The target is an IS200/IS605 family transposase from Chloroflexota.

Target sequence: MPYYELYYHLVWSTKHRAPLLTAVIEPIIYQYMRHKAHSLEAIIHALNGIEDHVHMVVTIPPKLAVAKFIGQVKGVASTRFNKEHKEHPPFFWQTEYSAFSFDKKRLPYVIAYVNRQKEHHAQHELIPLLEKDGTEDQQQTIHEPMGIYLPNYDQWFKEMQAT

Starting binder: MSTDEYLKKYLKEGLPEGKLIIDFDDDNYSESPEERKASLERINKIVDEYGYEYDEKTGEVRKKKQ

The two are predicted to dock like this:
Amino acid sequence: MPYYELYYHLVWSTKHRAPLLTAVIEPIIYQYMRHKAHSLEAIIHALNGIEDHVHMVVTIPPKLAVAKFIGQVKGVASTRFNKEHKEHPPFFWQTEYSAFSFDKKRLPYVIAYVNRQKEHHAQHELIPLLEKDGTEDQQQTIHEPMGIYLPNYDQWFKEMQAT
Amino acid sequence: MSTDEYLKKYLKEGLPEGKLIIDFDDDNYSESPEERKASLERINKIVDEYGYEYDEKTGEVRKKKQ
């Protein structure tokens, strides 16, 4: 078990935000990313996303720079996918990424947020059930349907996603 | 929501803790020098609009000095 407490919320997108992470492709890419991250001795606390971007909550060994970790995880996934799944369009990532470091107290809240990404986006787009949540923000935002209020983090993300 | 929208909202509201880093990984096989330059210009324009500056060497986004 690693003894370090380095927590990052990483966000990155497909090239040009193309919707490449379909229901068929996403599990394949995620498996490659998980396998590589594990081989780098990182601990993935959450991995989720939608068709054009990925959220990962991770602890990375201090000996490995975040940029190097991300580059290796993204690179192995896209390269292996393109080699082994030529029946699909080529898969490329956008090169830049965003990283937010945070303390241990916020870890459960960040994990919860990331795990609900598909529910949040799907509910926003299609599901009348989400409109019954009594959320005023749903008309504008890709707001998660979190009645599970994680007060400080949830509010921060809500405001970050709203205007 | 695009990554640019996340960036703008973070800059507008600020986080009470942590650091915001925007950086480039070393293993992207599809990026041209022109694409990298365009990304850097876009990032710098966004952060500058909100009163921040971007350190391209470290990837850190910080408030501008007074």

Every structure and binding outcome here comes from computation, not experiment.

## Candidate 1

With binder mutations Tyr6 to Phe and Asn28 to Val, predicted binding improves greatly over the start, which has no reliable docking. Phe6, in the first helix, lies against target His9, Val11, His55 and Tyr113, while loop residue Val28 grazes target Gly71 and Gly75. Both mutations remove polar groups, which may make burial easier, though their contributions cannot be separated. This becomes the reference, the best design so far.

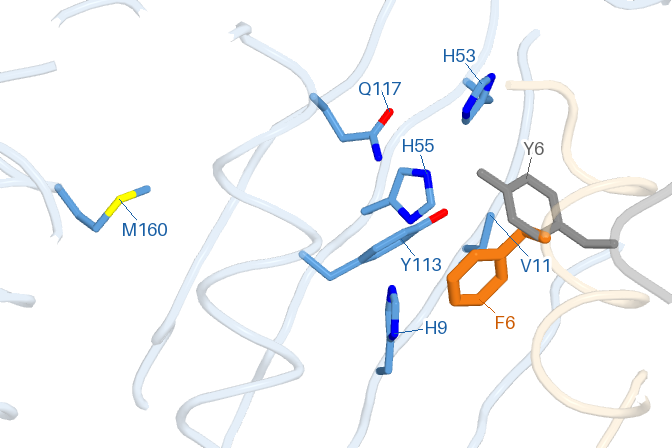
Tyr6 to Phe near target His9, Val11, His55 and Tyr113, with the old side chain gray, the new one orange and target residues blue. In every panel, a dashed line is a polar contact in that particular model; the text follows the consensus of the predictions, so the two can differ.

## Candidate 2

Judged against the reference, the Asp26 to Tyr, Arg42 to Phe variant's predicted hold is far looser. No convincing complex forms. The binder's loop residue Asp26 has no lasting target contact, but Arg42, in the second helix, makes a salt bridge to target Glu96. Phenylalanine cannot supply that charge, making it the likelier culprit.

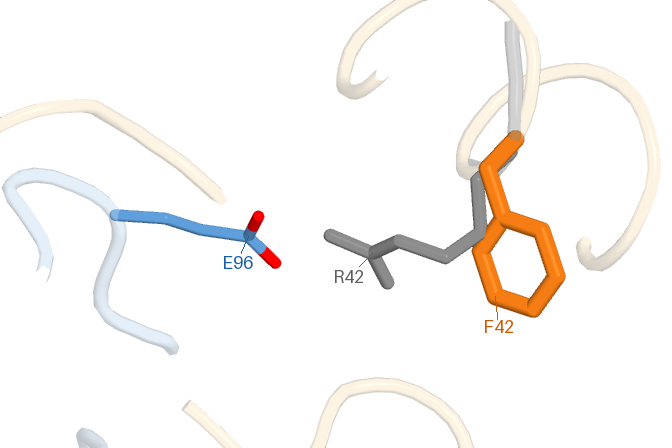
Arg42 to Phe beside target Glu96, overlaid on the reference pose.

## Candidate 3

If you change Phe6 to Trp, Leu20 to Asn and Ile21 to Leu, predicted binding goes down. The binder also docks differently. Trp6 leaves the patch around target His9 for target Ala18 and Leu20. In the binder's strand, Asn20 loses leucine's contact with target Phe100, and position 21 trades a backbone hydrogen bond to target Ala99 for contacts with target Pro90 and Phe92. An oversized ring or the lost hydrophobic contact could each be responsible.

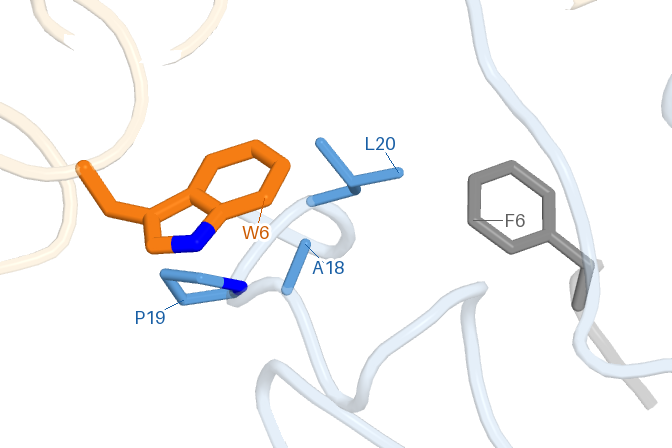
Phe6 to Trp near target Ala18, Pro19 and Leu20, with the old binder overlaid on the new pose.

## Candidate 4

With Ile22 to Val and Ser39 to Met, engagement with the target is predicted to fade sharply. The model finds no dependable placement. In the reference, the strand's Ile22 rests against target Glu96, which the second helix's Ser39 just brushes. Valine may cover that glutamate less well, or methionine may crowd it.

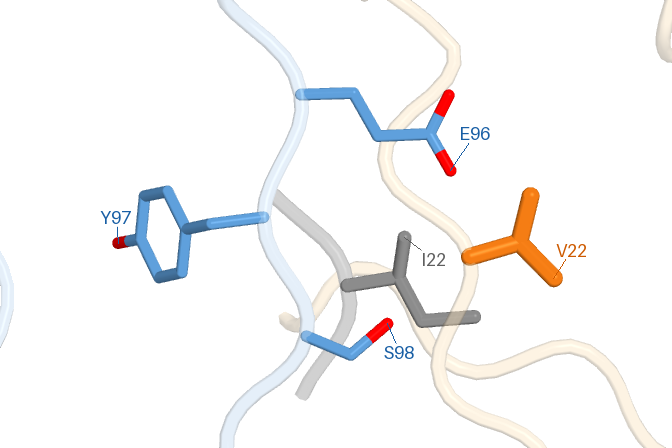
Ile22 to Val near target Glu96, Tyr97 and Ser98, overlaid on the reference pose.

## Candidate 5

As for Met1 to Leu and Ser30 to Arg, predicted binding suffers. The pose shifts, and Leu1 keeps neither Met1's backbone hydrogen bond to target His53 nor its contact with target Tyr113. Arg30 skims target Lys15 as the loop's serine does. Flexible methionine may fit better than branched leucine, although putting arginine near a lysine could also hurt.

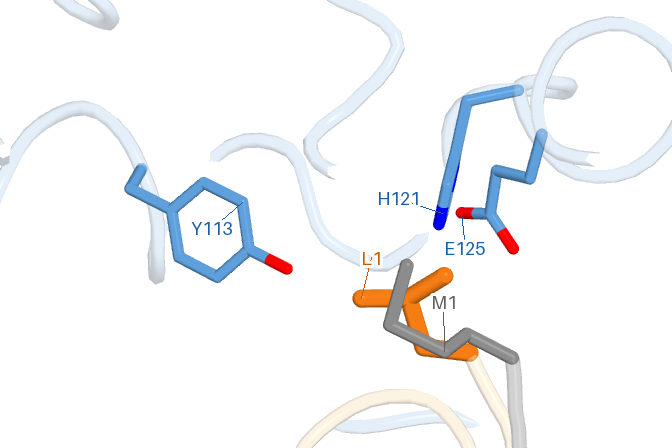
Met1 to Leu near target Tyr113, His121 and Glu125, with the old binder overlaid on the new pose.

## Candidate 6

For Phe6 to Tyr with Asp23 to Val, predicted binding deteriorates badly relative to the reference. Docking becomes uncertain, as it is in the starting design, which also has Tyr6. That suggests a hydroxyl fits poorly in the patch around target His9 and Val11. Valine may contribute too, since the strand's Asp23 both touches target Tyr97 and pairs with its backbone.

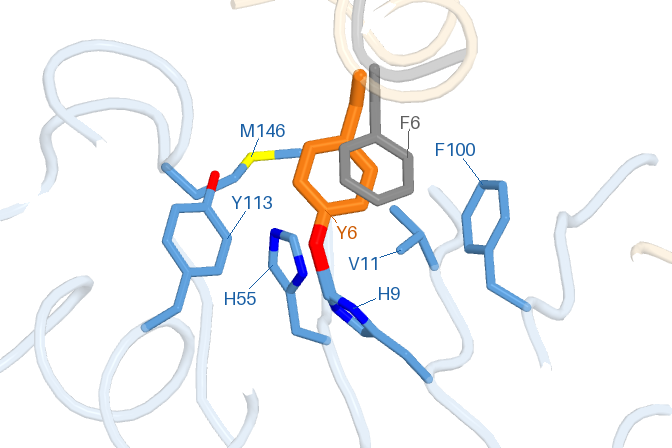
Phe6 to Tyr among target His9, Val11, His55, Phe100 and Tyr113.

## Candidate 7

Compared with the reference, the Thr3 to Asp, Lys9 to Trp, Lys19 to Leu variant's modelled grip is much weaker. No clear binding mode survives. In the reference's first helix, Thr3 touches target Val11 and His53 and hydrogen-bonds to target Arg17, while Lys9 leans on target Tyr113. Loop residue Lys19 bonds to target Ser101 through its backbone. Burying aspartate beside Val11 could be costly, but any of the three mutations may be at fault.

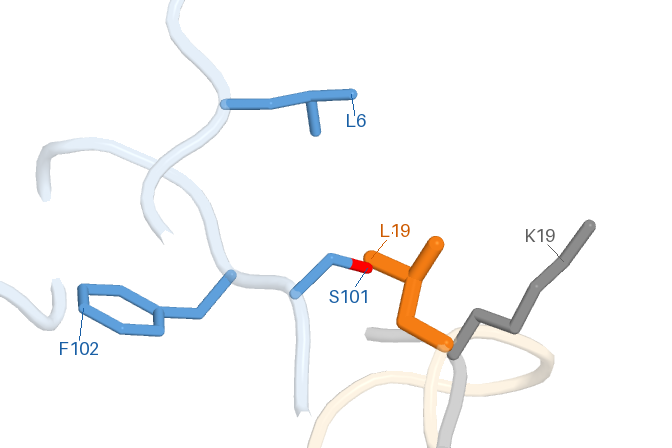
Lys19 to Leu near target Leu6, Ser101 and Phe102, overlaid on the reference pose.

## Candidate 8

If you change Leu7 to Ile and Asp25 to Asn, predicted binding goes up. Loop residue Asn25 replaces a salt bridge to target Lys74 with a hydrogen bond and close packing, while keeping the contact with target Tyr97 and the backbone bond to target Thr95. A neutral amide may be easier to bury here. Ile7 lightly touches target Ser98, where leucine has no steady partner.

The pose also shifts. Binder Met1, Phe6 and Tyr29 gain contacts with target His55, Ser98 and Lys74 respectively, while Thr3 leaves target Arg17 and His53, and Phe6 leaves His55. Both mutations carry forward in the new reference.

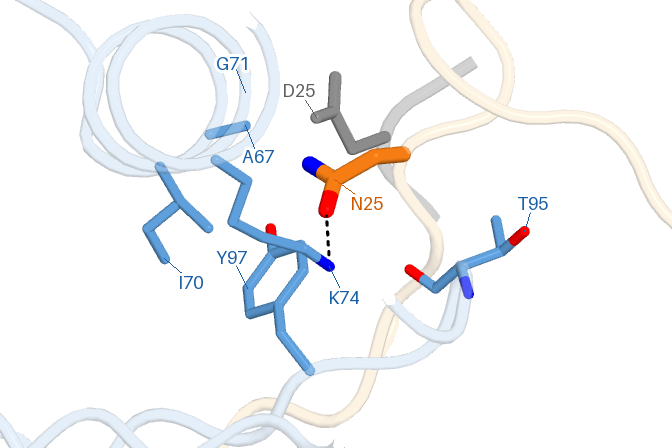
Asp25 to Asn near target Gly71, Lys74, Thr95 and Tyr97.

## Candidate 9

With Leu20 to Gly, Tyr29 to Leu and Ser30 to Leu, target engagement is expected to fall steeply. The complex can no longer be placed reliably. The reference's Tyr29, in a loop, sits against target Lys74, Trp93 and Thr95 and hydrogen-bonds to target Ser78 and the backbone of Lys74 and Gly75. Leucine has neither its ring nor its hydroxyl. Glycine also removes the side chain covering target Phe100, and Ser30's backbone bond to target Lys15 may be disturbed.

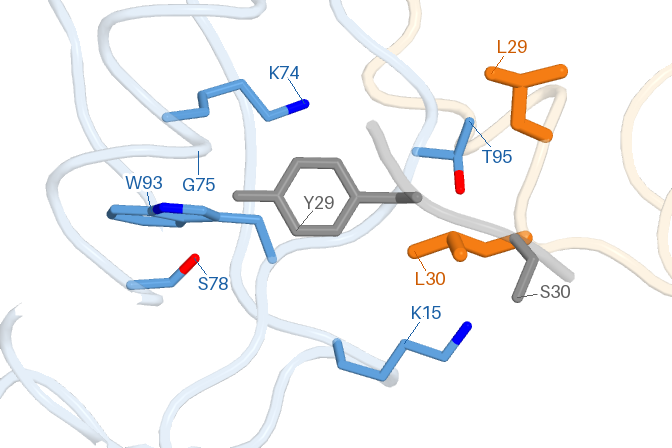
Tyr29 to Leu and Ser30 to Leu near target Lys15, Lys74, Ser78 and Trp93, overlaid on the reference pose.

## Candidate 10

When it comes to Met1 to Asp, Ile7 to Ser and Tyr29 to Glu, predicted binding suffers heavily. Again no credible pose emerges. Aspartate poorly mimics Met1's packing against target His53 and His55, while Ile7 has only its light touch on target Ser98 to lose. Glu29 could in principle pair with target Lys74, but it lacks the ring that meets target Trp93, so aromatic packing may matter more than charge.

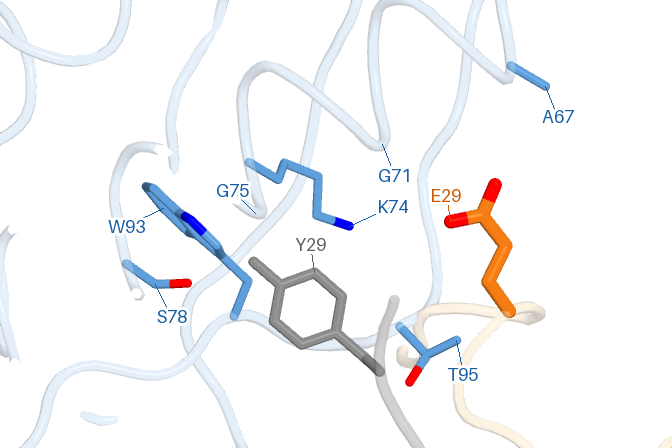
Tyr29 to Glu near target Lys74, Ser78, Trp93 and Thr95, overlaid on the reference pose.

## Candidate 11

For Ser2 to Asn with Glu13 to Leu, computed binding deteriorates greatly against the reference. The docking is unresolved, and these residues' contacts do not explain why. Ser2, near the binder's tip, only brushes target Arg17 and His53, and Glu13 in the first helix has no consistent contact of its own.

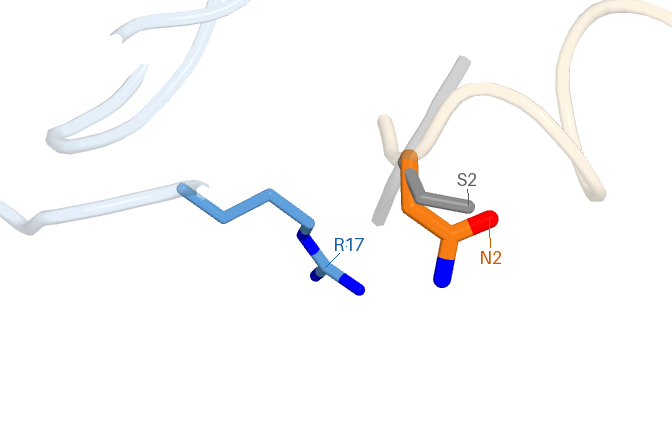
Ser2 to Asn near target Arg17, overlaid on the reference pose.

## Candidate 12

Judged against the reference, the Ser2 to Asn, Thr3 to Gln, Asp23 to Gly variant's predicted hold is firmer. Thr3 touches target Val11 and Trp12, whereas the longer Gln3 keeps Val11, reaches target Glu96, Tyr97 and Ser98, and hydrogen-bonds to Glu96 and Ser98. That polar reach plausibly drives the gain, though it is not tested alone. Gly23 loses side-chain packing but keeps the backbone bond to target Tyr97.

Binder Met1 adds backbone bonds to target His55 and Gln117, and Asn25 meets target Gly71. Asn2 just grazes target His53; its acceptance here points toward Leu13 as the previous candidate's problem. This is the new reference.

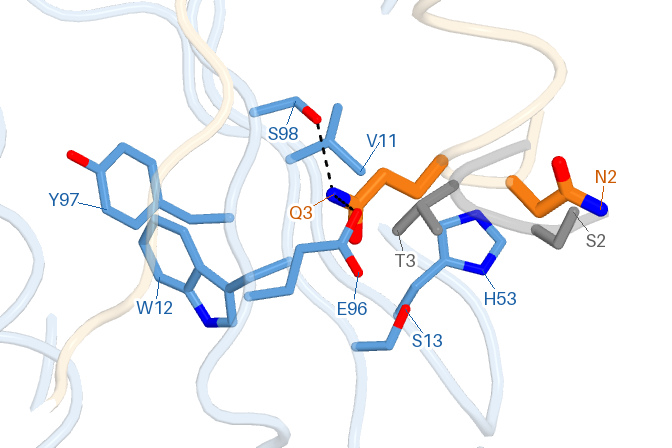
Thr3 to Gln and Ser2 to Asn near target Val11, His53, Glu96 and Ser98.

## Candidate 13

If you change Asn2 to Leu and Leu20 to Tyr, predicted binding drops a long way. No trustworthy pose remains. Asn2 has little contact to lose, so suspicion falls on position 20, where leucine lies against target Phe100. A larger ring with a hydroxyl may not fit the same space.

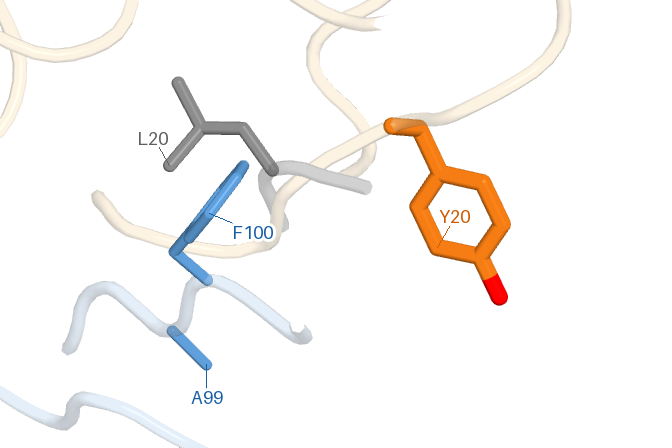
Leu20 to Tyr near target Ala99 and Phe100, overlaid on the reference pose.

## Candidate 14

With Leu20 to Ser and Ser30 to Phe, predicted engagement fades dramatically. The binder has no settled placement. Serine offers little hydrophobic surface to target Phe100, while phenylalanine adds bulk where the loop's Ser30 only skims target Lys15 and Thr95. Asn, Gly, Tyr and Ser at position 20 all accompany losses, suggesting leucine's size and hydrophobicity both matter, although each comes with other mutations.

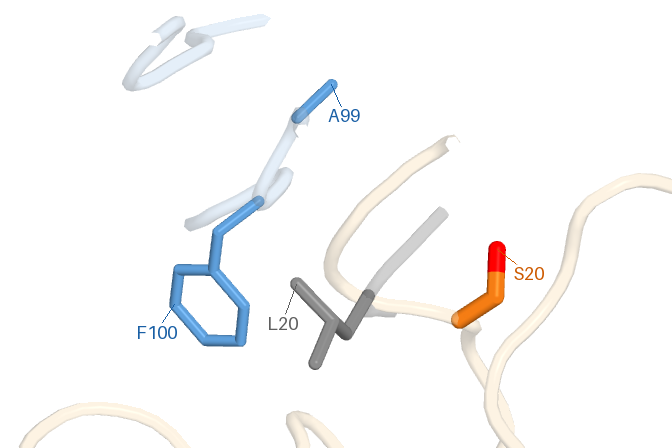
Leu20 to Ser near target Ala99 and Phe100, overlaid on the reference pose.

## Candidate 15

As for Lys9 to Phe and Leu15 to Asn, predicted binding improves. Position 9 moves from target Tyr113 to target Trp156, an aromatic pairing that may explain the gain. Loop residue Asn15 gives up leucine's contact with target Phe100, but binder Lys19 now lies against that ring, and Met1 gains a backbone bond to target Tyr113.

Binder Glu17 also no longer sits near the like-charged target Asp103, which may help. The costs are Glu13's salt bridge to target Arg106 and one of Lys19's bonds to target Ser101. Both mutations join the reference.

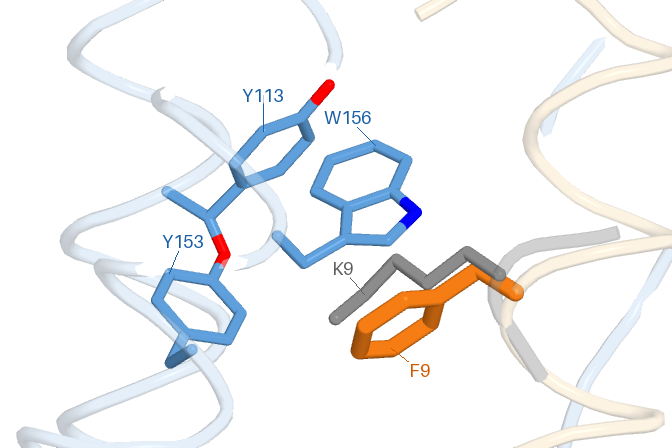
Lys9 to Phe near target Tyr113, Tyr153 and Trp156.

## Candidate 16

For Ser30 to Pro with Arg42 to Glu, predicted binding deteriorates severely relative to the reference. Glu42 loses the salt bridge to target Glu96 and probably repels it, while Pro30 loses serine's faint contacts with target Lys15 and Thr95. In the shifted pose, binder Lys19, Asn25 and Tyr29 gain hydrogen bonds to target Ser101, Ala67 and Thr95 respectively, but Lys19 stops packing against target Phe100 and Asn25 against target Lys74.

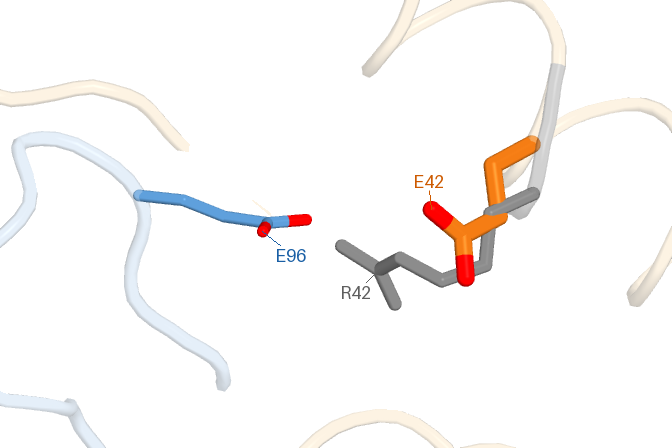
Arg42 to Glu beside target Glu96.

## What the predictions favor

Candidate 15 is the best overall, with a confidently modelled interface and far better predicted binding than the start.

Final binder: MNQDEFIKFYLKEGNPEGKLIIGFNDDVYSESPEERKASLERINKIVDEYGYEYDEKTGEVRKKKQ

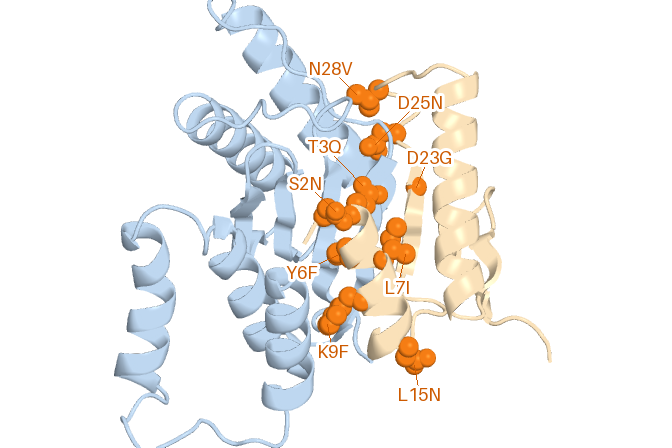
The final complex, with the target pale blue, the binder pale orange and side chains that differ from the start as orange spheres.

The predictions favor backbone pairing from binder positions 19, 21, 23 and 25 to target Ser101, Ala99, Tyr97 and Thr95. Beside that pairing, they favor phenylalanine at binder position 6 for target His9, Val11 and Phe100, another at 9 for target Trp156, and methionine at 1 for target His55 and Tyr113.

Target Glu96 appears to want a long neutral hydrogen-bonding partner (Gln3), a positive charge (Arg42) and hydrophobic cover (Ile22, Phe24, Ile43). Around target Lys74 and Trp93, the models favor binder Asn25 and Tyr29, with Val28 against target Gly71.

They disfavor Tyr or Trp at binder position 6, replacing Leu20, Tyr29 or Arg42, and bulky residues or proline at 30. Since every candidate combines mutations, each of these preferences remains an inference.